# Tuning a nanobody against a deazaflavin-dependent nitroreductase

A tryptophan on a short helix is the landmark of this binding site, with strands and loops making up most of the surface around it. The target is a deazaflavin-dependent nitroreductase from Actinomycetes, possibly a single domain of the protein, and the binder is a nanobody. Every structure and outcome here is computed, and none has been confirmed by experiment.

Target sequence: MIVHQVGAVTAIAASKAGQPELPGWYHNLRAHPDTTIEVGPDRREVHARIATDAERAALWPGFVAIFPAFDLYQRAIGTRPIPIVILEPR

Starting nanobody: QVQLVESGGGVVQPGRSLRLSCAASGSTSGISYMGWYRQAPGKQRELVASILISISLLNYADSVKGRFTISRDNSKNTMYLQMNSLKPEDTAVYYCYAEVIDLRDPFYPREYDYWGQGTQVTVSS

This is the structural model for those sequences.
Amino acid sequence: MIVHQVGAVTAIAASKAGQPELPGWYHNLRAHPDTTIEVGPDRREVHARIATDAERAALWPGFVAIFPAFDLYQRAIGTRPIPIVILEPR
Amino acid sequence: QVQLVESGGGVVQPGRSLRLSCAASGSTSGISYMGWYRQAPGKQRELVASILISISLLNYADSVKGRFTISRDNSKNTMYLQMNSLKPEDTAVYYCYAEVIDLRDPFYPREYDYWGQGTQVTVSS
């Protein structure tokens, strides 16, 4: 579970390692996208949305830099892109 | 493997409170996500509340926001659900759920879903 900060927003990759199904937390966050998170000592109110294809392409190298196994996971999953969830301040 | 054990269910009158506990045991270091689901007779299991542990991302079903609070005791691998202002519509079996990553082989990690056995909550006058 890898978190990547881009300015005031937080991005997380939604995978069950290299398994074909999506994690339960992803489905729940899509159903209830207004939530709170902790970043260090701060609690933030956020809205969750799915990164666009262009946003995903821009963010993906940063996730792989943090955790190179994400490329292996994506290959194991195949053509379905691992979604990136963007958590925006609200 | 992870074992999840719920406790704290019971029969209460509307407006009262209950606190559910879910104790996790076994290979608990890989728990990445925990939550409470509920299932009323004849209905599908639904999310109540959950926490994505690394960033404390909290999700609540709209029907319980402001009344229910999920929390964790980091030292005990125990998750709680504080249920205030209970209504008859909260009557259900409440299940603890966890997603766990297995890192024993760092080249081939796996994630597994675990469910507890459930604890009955009945809200009736």

Numbering runs sequentially along each chain and follows no antibody scheme. Target residues are always labelled as such, and all others belong to the nanobody.

In the starting model, Y33 of CDR1 lies against the target's helical G24 and W25, while both Y33 and framework Y37 hydrogen-bond to target N28. CDR2 runs alongside the target strand spanning D34 to V39. CDR3 reaches the target's K16 and Q19, in a loop, and its helical Y73.

Each round makes one mutation in the parent, the best design so far. A mutation is carried forward only if it improves on that parent.

## Round 1: P109V

With P109V, in CDR3, predicted binding is essentially unchanged. The proline rests against the target's Y73, whereas valine touches the target's A17. One small nonpolar contact appears to stand in for another, and the parent keeps its proline.

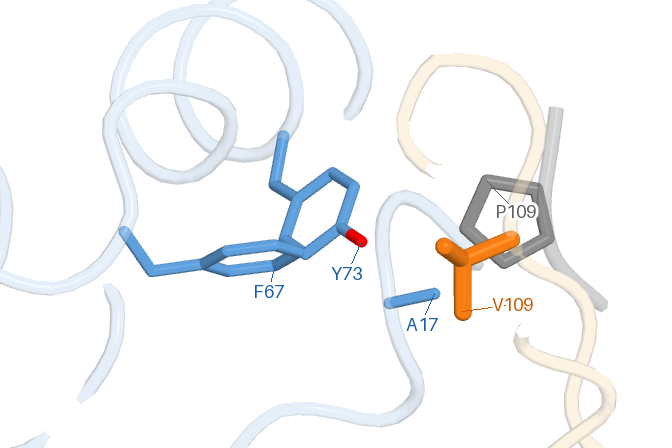
P109V beside target A17, F67 and Y73, with the old side chain in gray, the new one in orange and target residues in blue. Throughout, dashed lines are the polar contacts of just the one model drawn; the text goes by what most predictions agree on, which may be fewer bonds.

## Round 2: E111D

Shortening a CDR3 glutamate through E111D is predicted to impair binding. E111 lies along the target's K16, and its backbone hydrogen-bonds to target Q19. With aspartate, the complex cannot be modelled reliably. The charge is the same, so the missing methylene may matter for reach, though there are no dependable new contacts to test that idea.

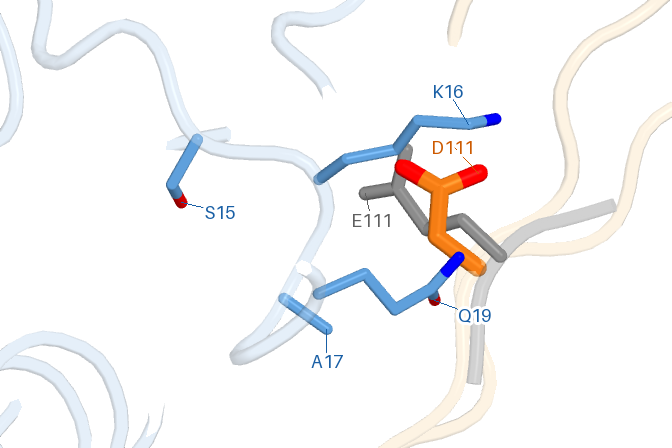
E111D with target S15, K16, A17 and Q19.

## Round 3: S56G

The CDR2 mutation S56G increases predicted affinity. Serine leans on the target's E38, while glycine forms a backbone-to-backbone hydrogen bond with it. L58 also gains contact with target E38. In exchange, I55 gives up its own backbone bond to that residue, and L57 leaves target L87.

Glycine allows backbone angles that are difficult for other residues, which may let CDR2 settle more comfortably against the strand. This variant becomes the parent.

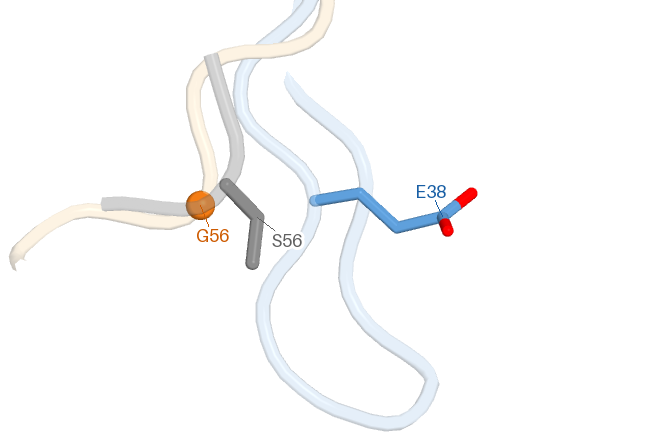
S56G next to target E38.

## Round 4: Y33F

After Y33F, in CDR1, the nanobody is expected to be a much weaker binder. The tyrosine sits against the target's W25 and hydrogen-bonds to target N28, and the phenylalanine variant has no trustworthy placement. Because the two side chains differ only by a hydroxyl, the likely cause is loss of that hydrogen bond. The aromatic ring alone does not seem sufficient.

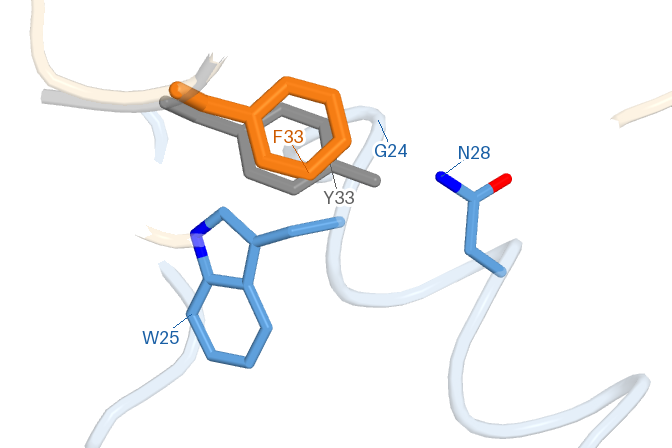
Y33F with target G24, W25 and N28.

## Round 5: P109T

Predicted affinity decreases with P109T. Threonine replaces the proline's nonpolar contact with target Y73 by a hydrogen bond, and it touches target A17. Valine, of nearly the same shape, is tolerated in round 1, so the hydroxyl may cost more to strip of water than its new bond repays. An added hydrogen bond is not automatically a gain.

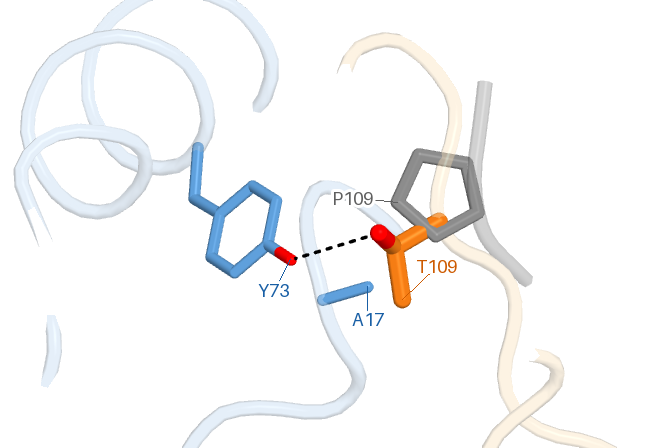
P109T with target A17 and Y73.

## Round 6: D113W

D113W, near the end of CDR3, is predicted to impair binding severely. The aspartate forms a salt bridge with the target's K16, and with tryptophan the binding mode becomes uncertain. The mutation removes a complementary charge and adds a large ring at once, so either change, or both, could be responsible.

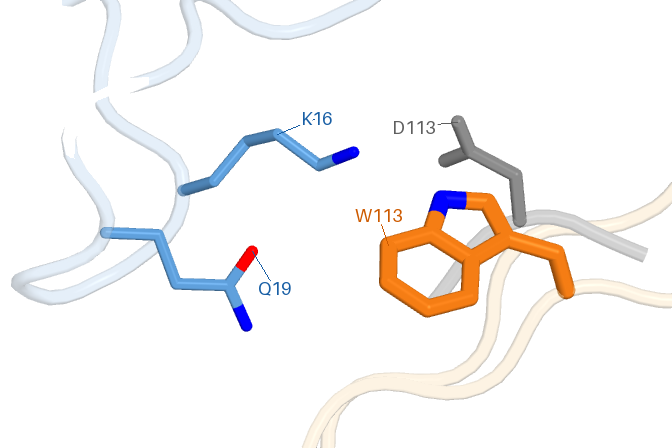
D113W with target K16 and Q19.

## Round 7: I55N

Under I55N, in CDR2, predicted binding is greatly reduced. In the current parent, I55 nestles against the target's V3 and I12, both hydrophobic strand residues. The asparagine variant yields no reliable complex. An amide is probably a poor fit here, since those target side chains cannot replace the hydrogen bonds it would make with water.

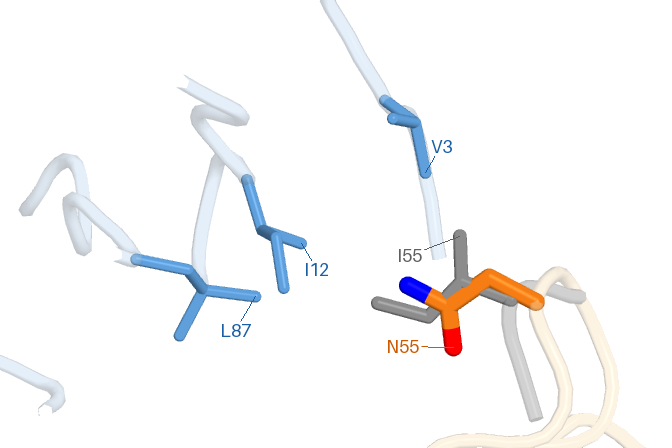
I55N, with the variant laid onto the earlier design's pose, beside target V3, I12 and L87.

## Round 8: L57H

L57H brings a large decrease in predicted affinity. This CDR2 leucine fits among the target's L29, T35 and I37, where helix meets strand. With histidine, the nanobody cannot be positioned with any certainty. A flat, polar ring plausibly suits neither the shape nor the largely nonpolar lining of this hollow.

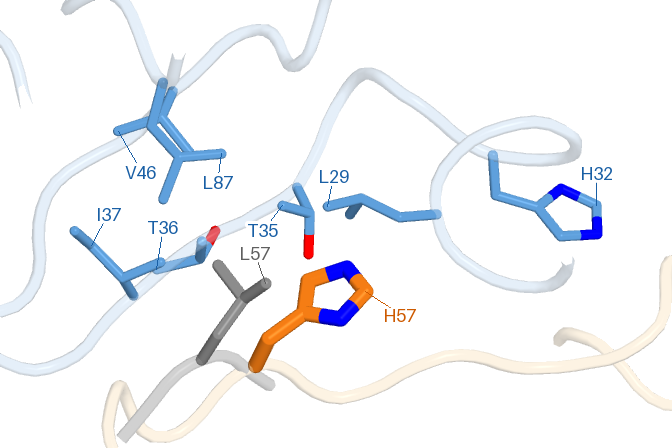
L57H among target L29, H32, T35, T36, I37, V46 and L87.

## Round 9: L57I

L57I is also expected to give a much weaker binder. Isoleucine keeps the contact with target I37 and reaches target L87, but loses target L29 and T35. It has leucine's size and hydrophobicity, yet branches closer to the backbone. Taken with round 8, this suggests that the hollow selects for shape, and that leucine's ability to span helix and strand matters.

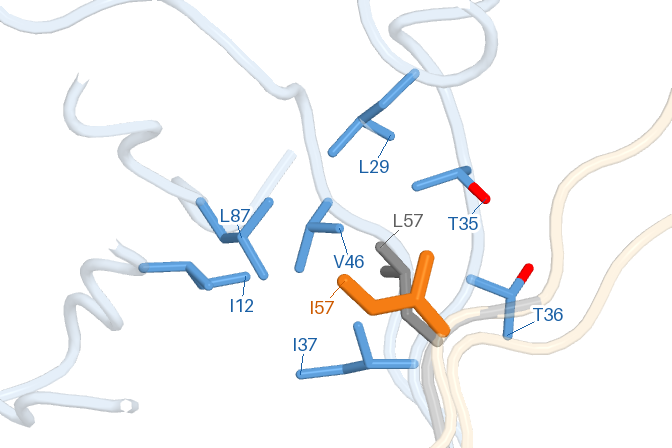
L57I among target I12, L29, T35, T36, I37, V46 and L87.

## Round 10: R110T

R110T, in CDR3, reduces predicted binding. The long arginine lies against the target's Q19, which threonine only grazes. Over in CDR2, L57 also loses contact with target I37. Shorter reach may explain the local loss, and the distant one hints at a small shift of the whole nanobody.

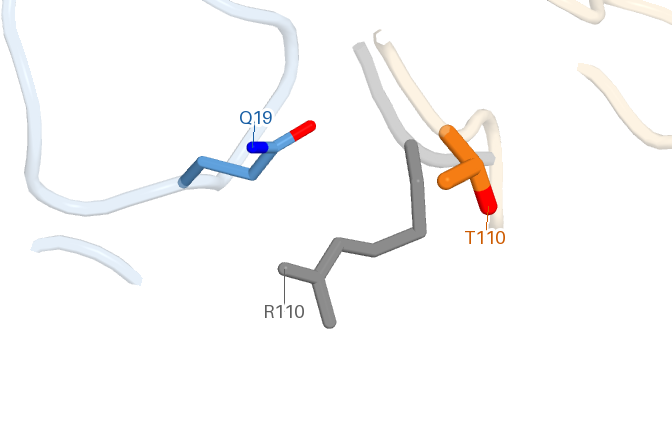
R110T beside target Q19.

## Round 11: N59T

At the end of CDR2, N59T is predicted to improve binding. Asparagine hydrogen-bonds to the backbone of the target's H32. Threonine gives up that bond and fits against target H32 and T35. A compact, branched side chain may fill this corner better, while an exposed hydrogen bond that competes with water can be worth little. The new parent carries S56G and N59T.

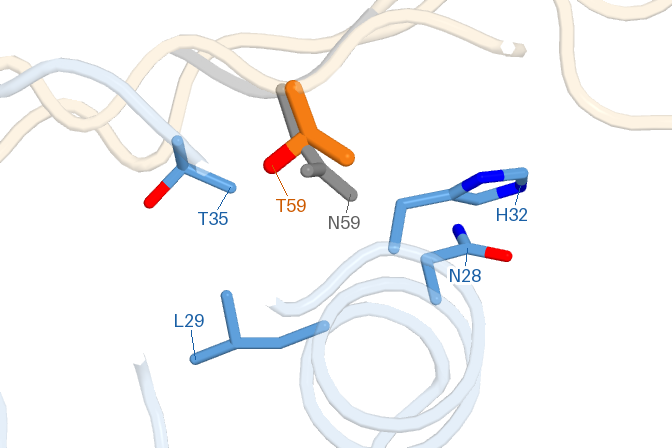
N59T with target N28, L29, H32 and T35.

## Round 12: E111Y

With E111Y, predicted affinity decreases. Tyrosine still lies against the target's K16, but the backbone bond to target Q19 disappears, as does the salt bridge from D113 to target K16. E99 loses its bond to the backbone of target W25, and T59 leaves target T35.

New contacts form too: the L58 backbone bonds to target T35, K65 bonds to the backbone of target D34, and P106 meets target F67. These apparently do not compensate. With both aspartate and tyrosine faring worse, glutamate's combination of length and charge seems to suit this loop.

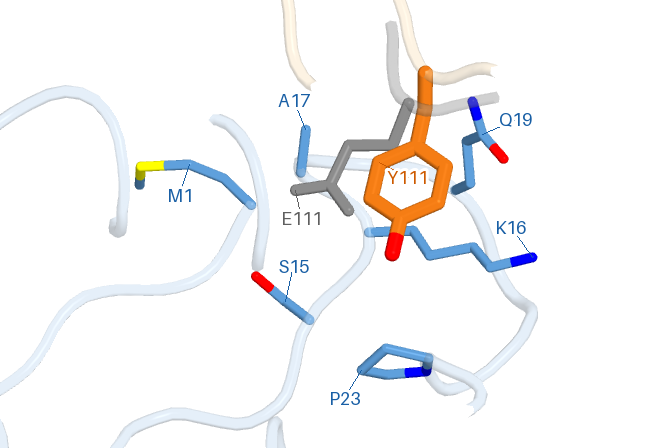
E111Y with target M1, S15, K16, A17, Q19 and P23.

## Round 13: L52F

The CDR2 mutation L52F is expected to make a weaker binder. Phenylalanine touches the same target residues as leucine, M1 and W25, but I55 loses its contact with target I12. The larger ring finds no new partner and may nudge the neighbouring part of the loop off its hydrophobic patch.

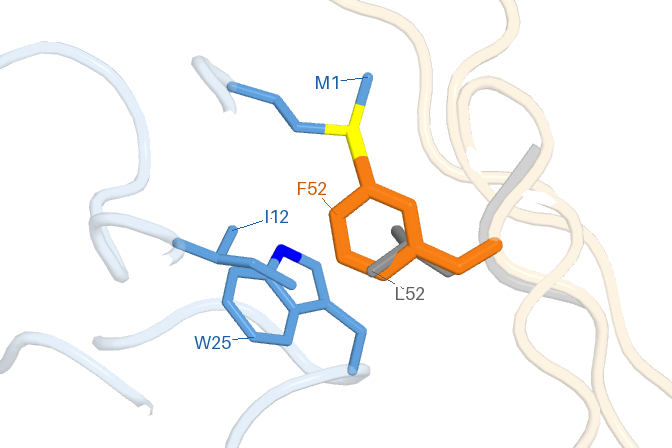
L52F with target M1, I12 and W25.

## Round 14: I55N

I55N, now tried in the parent containing T59, again sharply reduces predicted binding. Isoleucine covers target V3 and I12, and asparagine once more leaves the complex without a dependable model. The same result in a second background supports the inference that this patch needs a nonpolar partner.

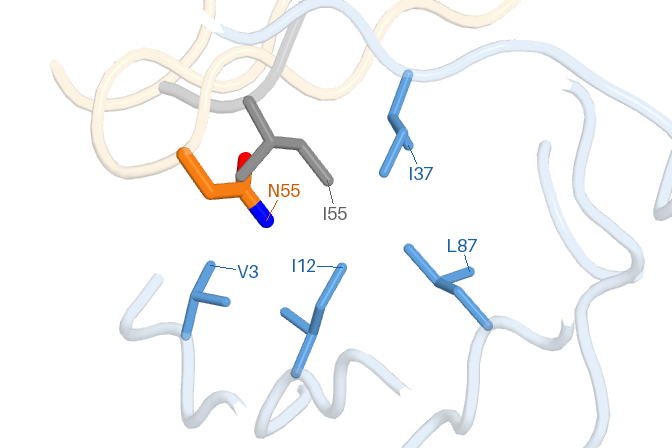
I55N with target V3, I12, I37 and L87.

## Round 15: S32Q

With S32Q, in CDR1, predicted binding is improved. Both serine and glutamine merely brush the target's M1, so the local contacts do not explain the gain. Elsewhere, framework K65 acquires a hydrogen bond to the backbone of target D34, and E111 acquires one to the backbone of target A17. The effect may be indirect, through a subtle change in how the nanobody sits. S32Q joins S56G and N59T in the parent.

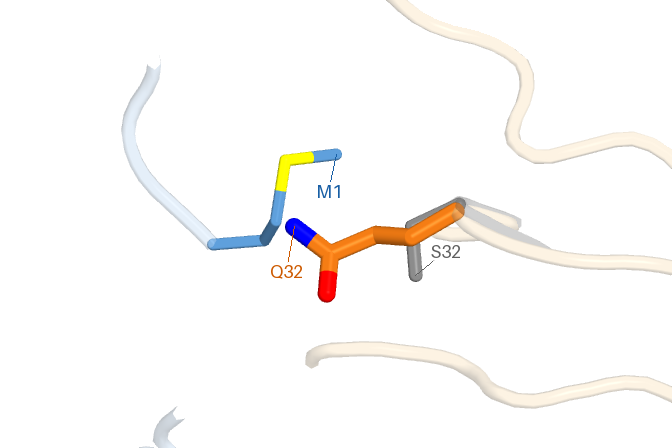
S32Q beside target M1.

## Round 16: P109L

P109L is predicted to impair binding. Leucine loses the proline's contact with target Y73 and only skims target A17, G18, Q19 and L72. CDR3 appears to rearrange: the backbones of F107 and Y108 bond to target Y73, Y108 meets target F67, and E111 loses its bond to target A17. Across proline, valine, threonine and leucine, the pattern suggests a preference for a side chain that is both small and nonpolar.

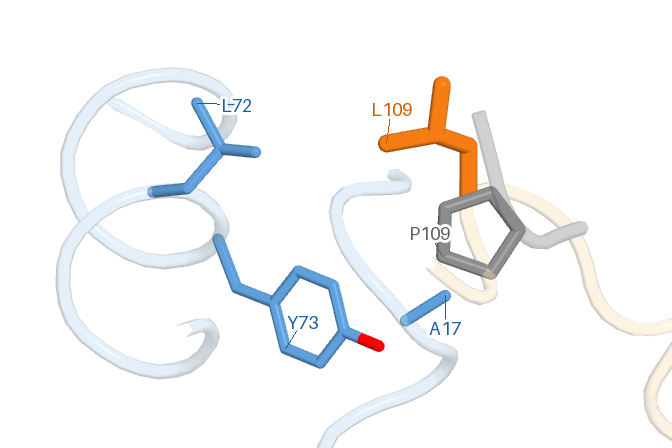
P109L with target A17, L72 and Y73.

## Round 17: L58T

L58T, in CDR2, leaves predicted binding about the same. Leucine pairs its backbone with that of target T36 and rests its side chain on target E38. Threonine keeps the pairing and drops the side-chain contact, adding hydrogen bonds to target T36 and R43 and a backbone bond to target T35.

The backbone bond with target E38 moves from G56 to I55, G56 bonds to target R43, and E99 touches target P23. Meanwhile T59 loses target T35, and K65 loses target D34. Gains and losses seem to cancel, and the parent stays as it is.

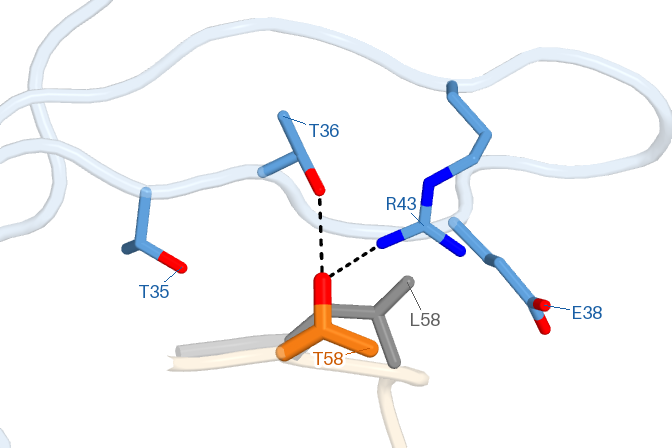
L58T with target T35, T36, E38 and R43.

## Round 18: L58K

Predicted affinity is also little changed by L58K. Lysine preserves both the backbone pairing with target T36 and the contact with target E38, to which it adds a salt bridge. Surface salt bridges often yield little, because water already stabilizes the separate charges and a flexible lysine must give up motion. The parent retains leucine.

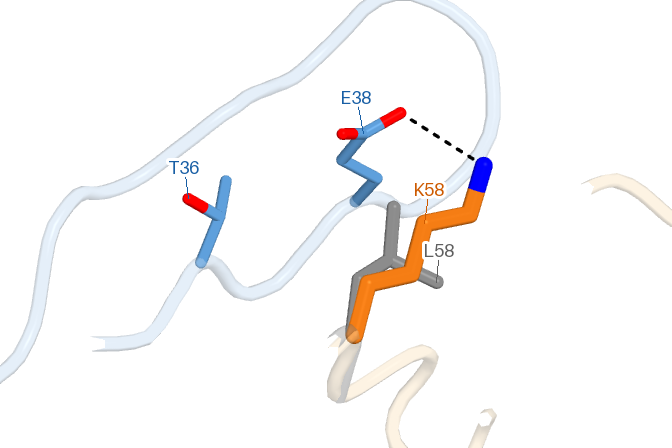
L58K with target T36 and E38.

## Round 19: L58P

L58P causes a steep drop in predicted affinity. The backbone pairing with target T36 is gone, and proline makes only glancing contact with target T35 and T36. I55 leaves target I12, T59 leaves target T35, and the backbone bond with target E38 passes from G56 to I55.

Proline has no backbone NH to donate and fits poorly into paired strands. Since leucine, threonine and lysine all keep the pairing and fare alike, the backbone is probably what counts at this position.

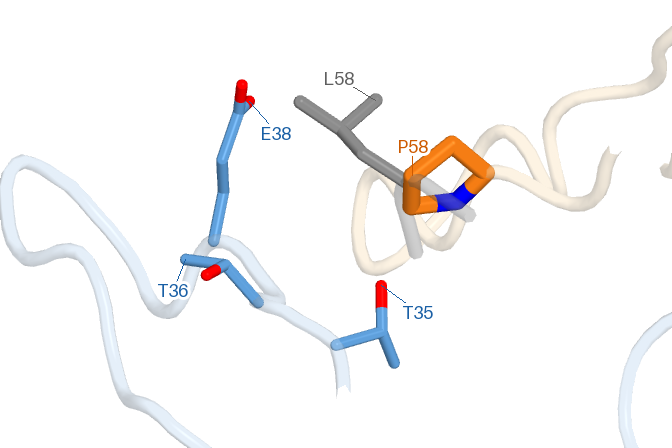
L58P with target T35, T36 and E38.

## The best design

The best design is the parent from round 15, carrying S32Q, S56G and N59T. Its interface is modelled with confidence, and it is expected to be a much stronger binder than the starting nanobody.

Final nanobody: QVQLVESGGGVVQPGRSLRLSCAASGSTSGIQYMGWYRQAPGKQRELVASILISIGLLTYADSVKGRFTISRDNSKNTMYLQMNSLKPEDTAVYYCYAEVIDLRDPFYPREYDYWGQGTQVTVSS

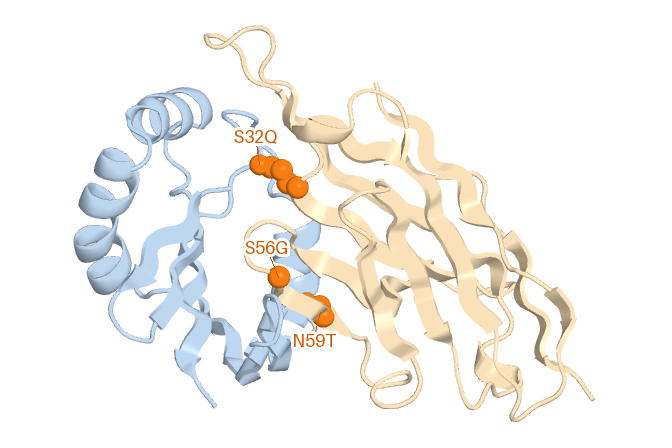
The whole final complex, with the target in pale blue, the nanobody in pale orange and the side chains that differ from the start as orange spheres.

## What this target wants from a binder

At the target's helix, the predictions favor tyrosine at nanobody position 33, with its ring against target W25 and its hydroxyl available to target N28. Y37, L47 and E99 also engage this helix, but their importance is untested. Glutamine is preferred to serine at 32, for reasons that remain unclear.

Along the target's strands, the predictions favor well-fitted aliphatic side chains: leucine at 52, isoleucine at 55 against target V3 and I12, and leucine at 57 between target L29 and I37. Glycine at 56 and threonine at 59 complete the preferred CDR2. Position 58 accepts varied side chains, provided its backbone can pair with target T36.

Around the target's K16 and Q19, the modelled preference is for glutamate at 111, aspartate at 113 and a long arginine at 110, with small, nonpolar proline or valine at 109.

The predictions argue against polar replacements at 55 or 57, extra bulk at 52 or 109, proline at 58 and loss of the acidic side chains near target K16. They also warn against assuming that a conservative mutation is safe, since Y33F, L57I and E111D are all predicted to weaken binding.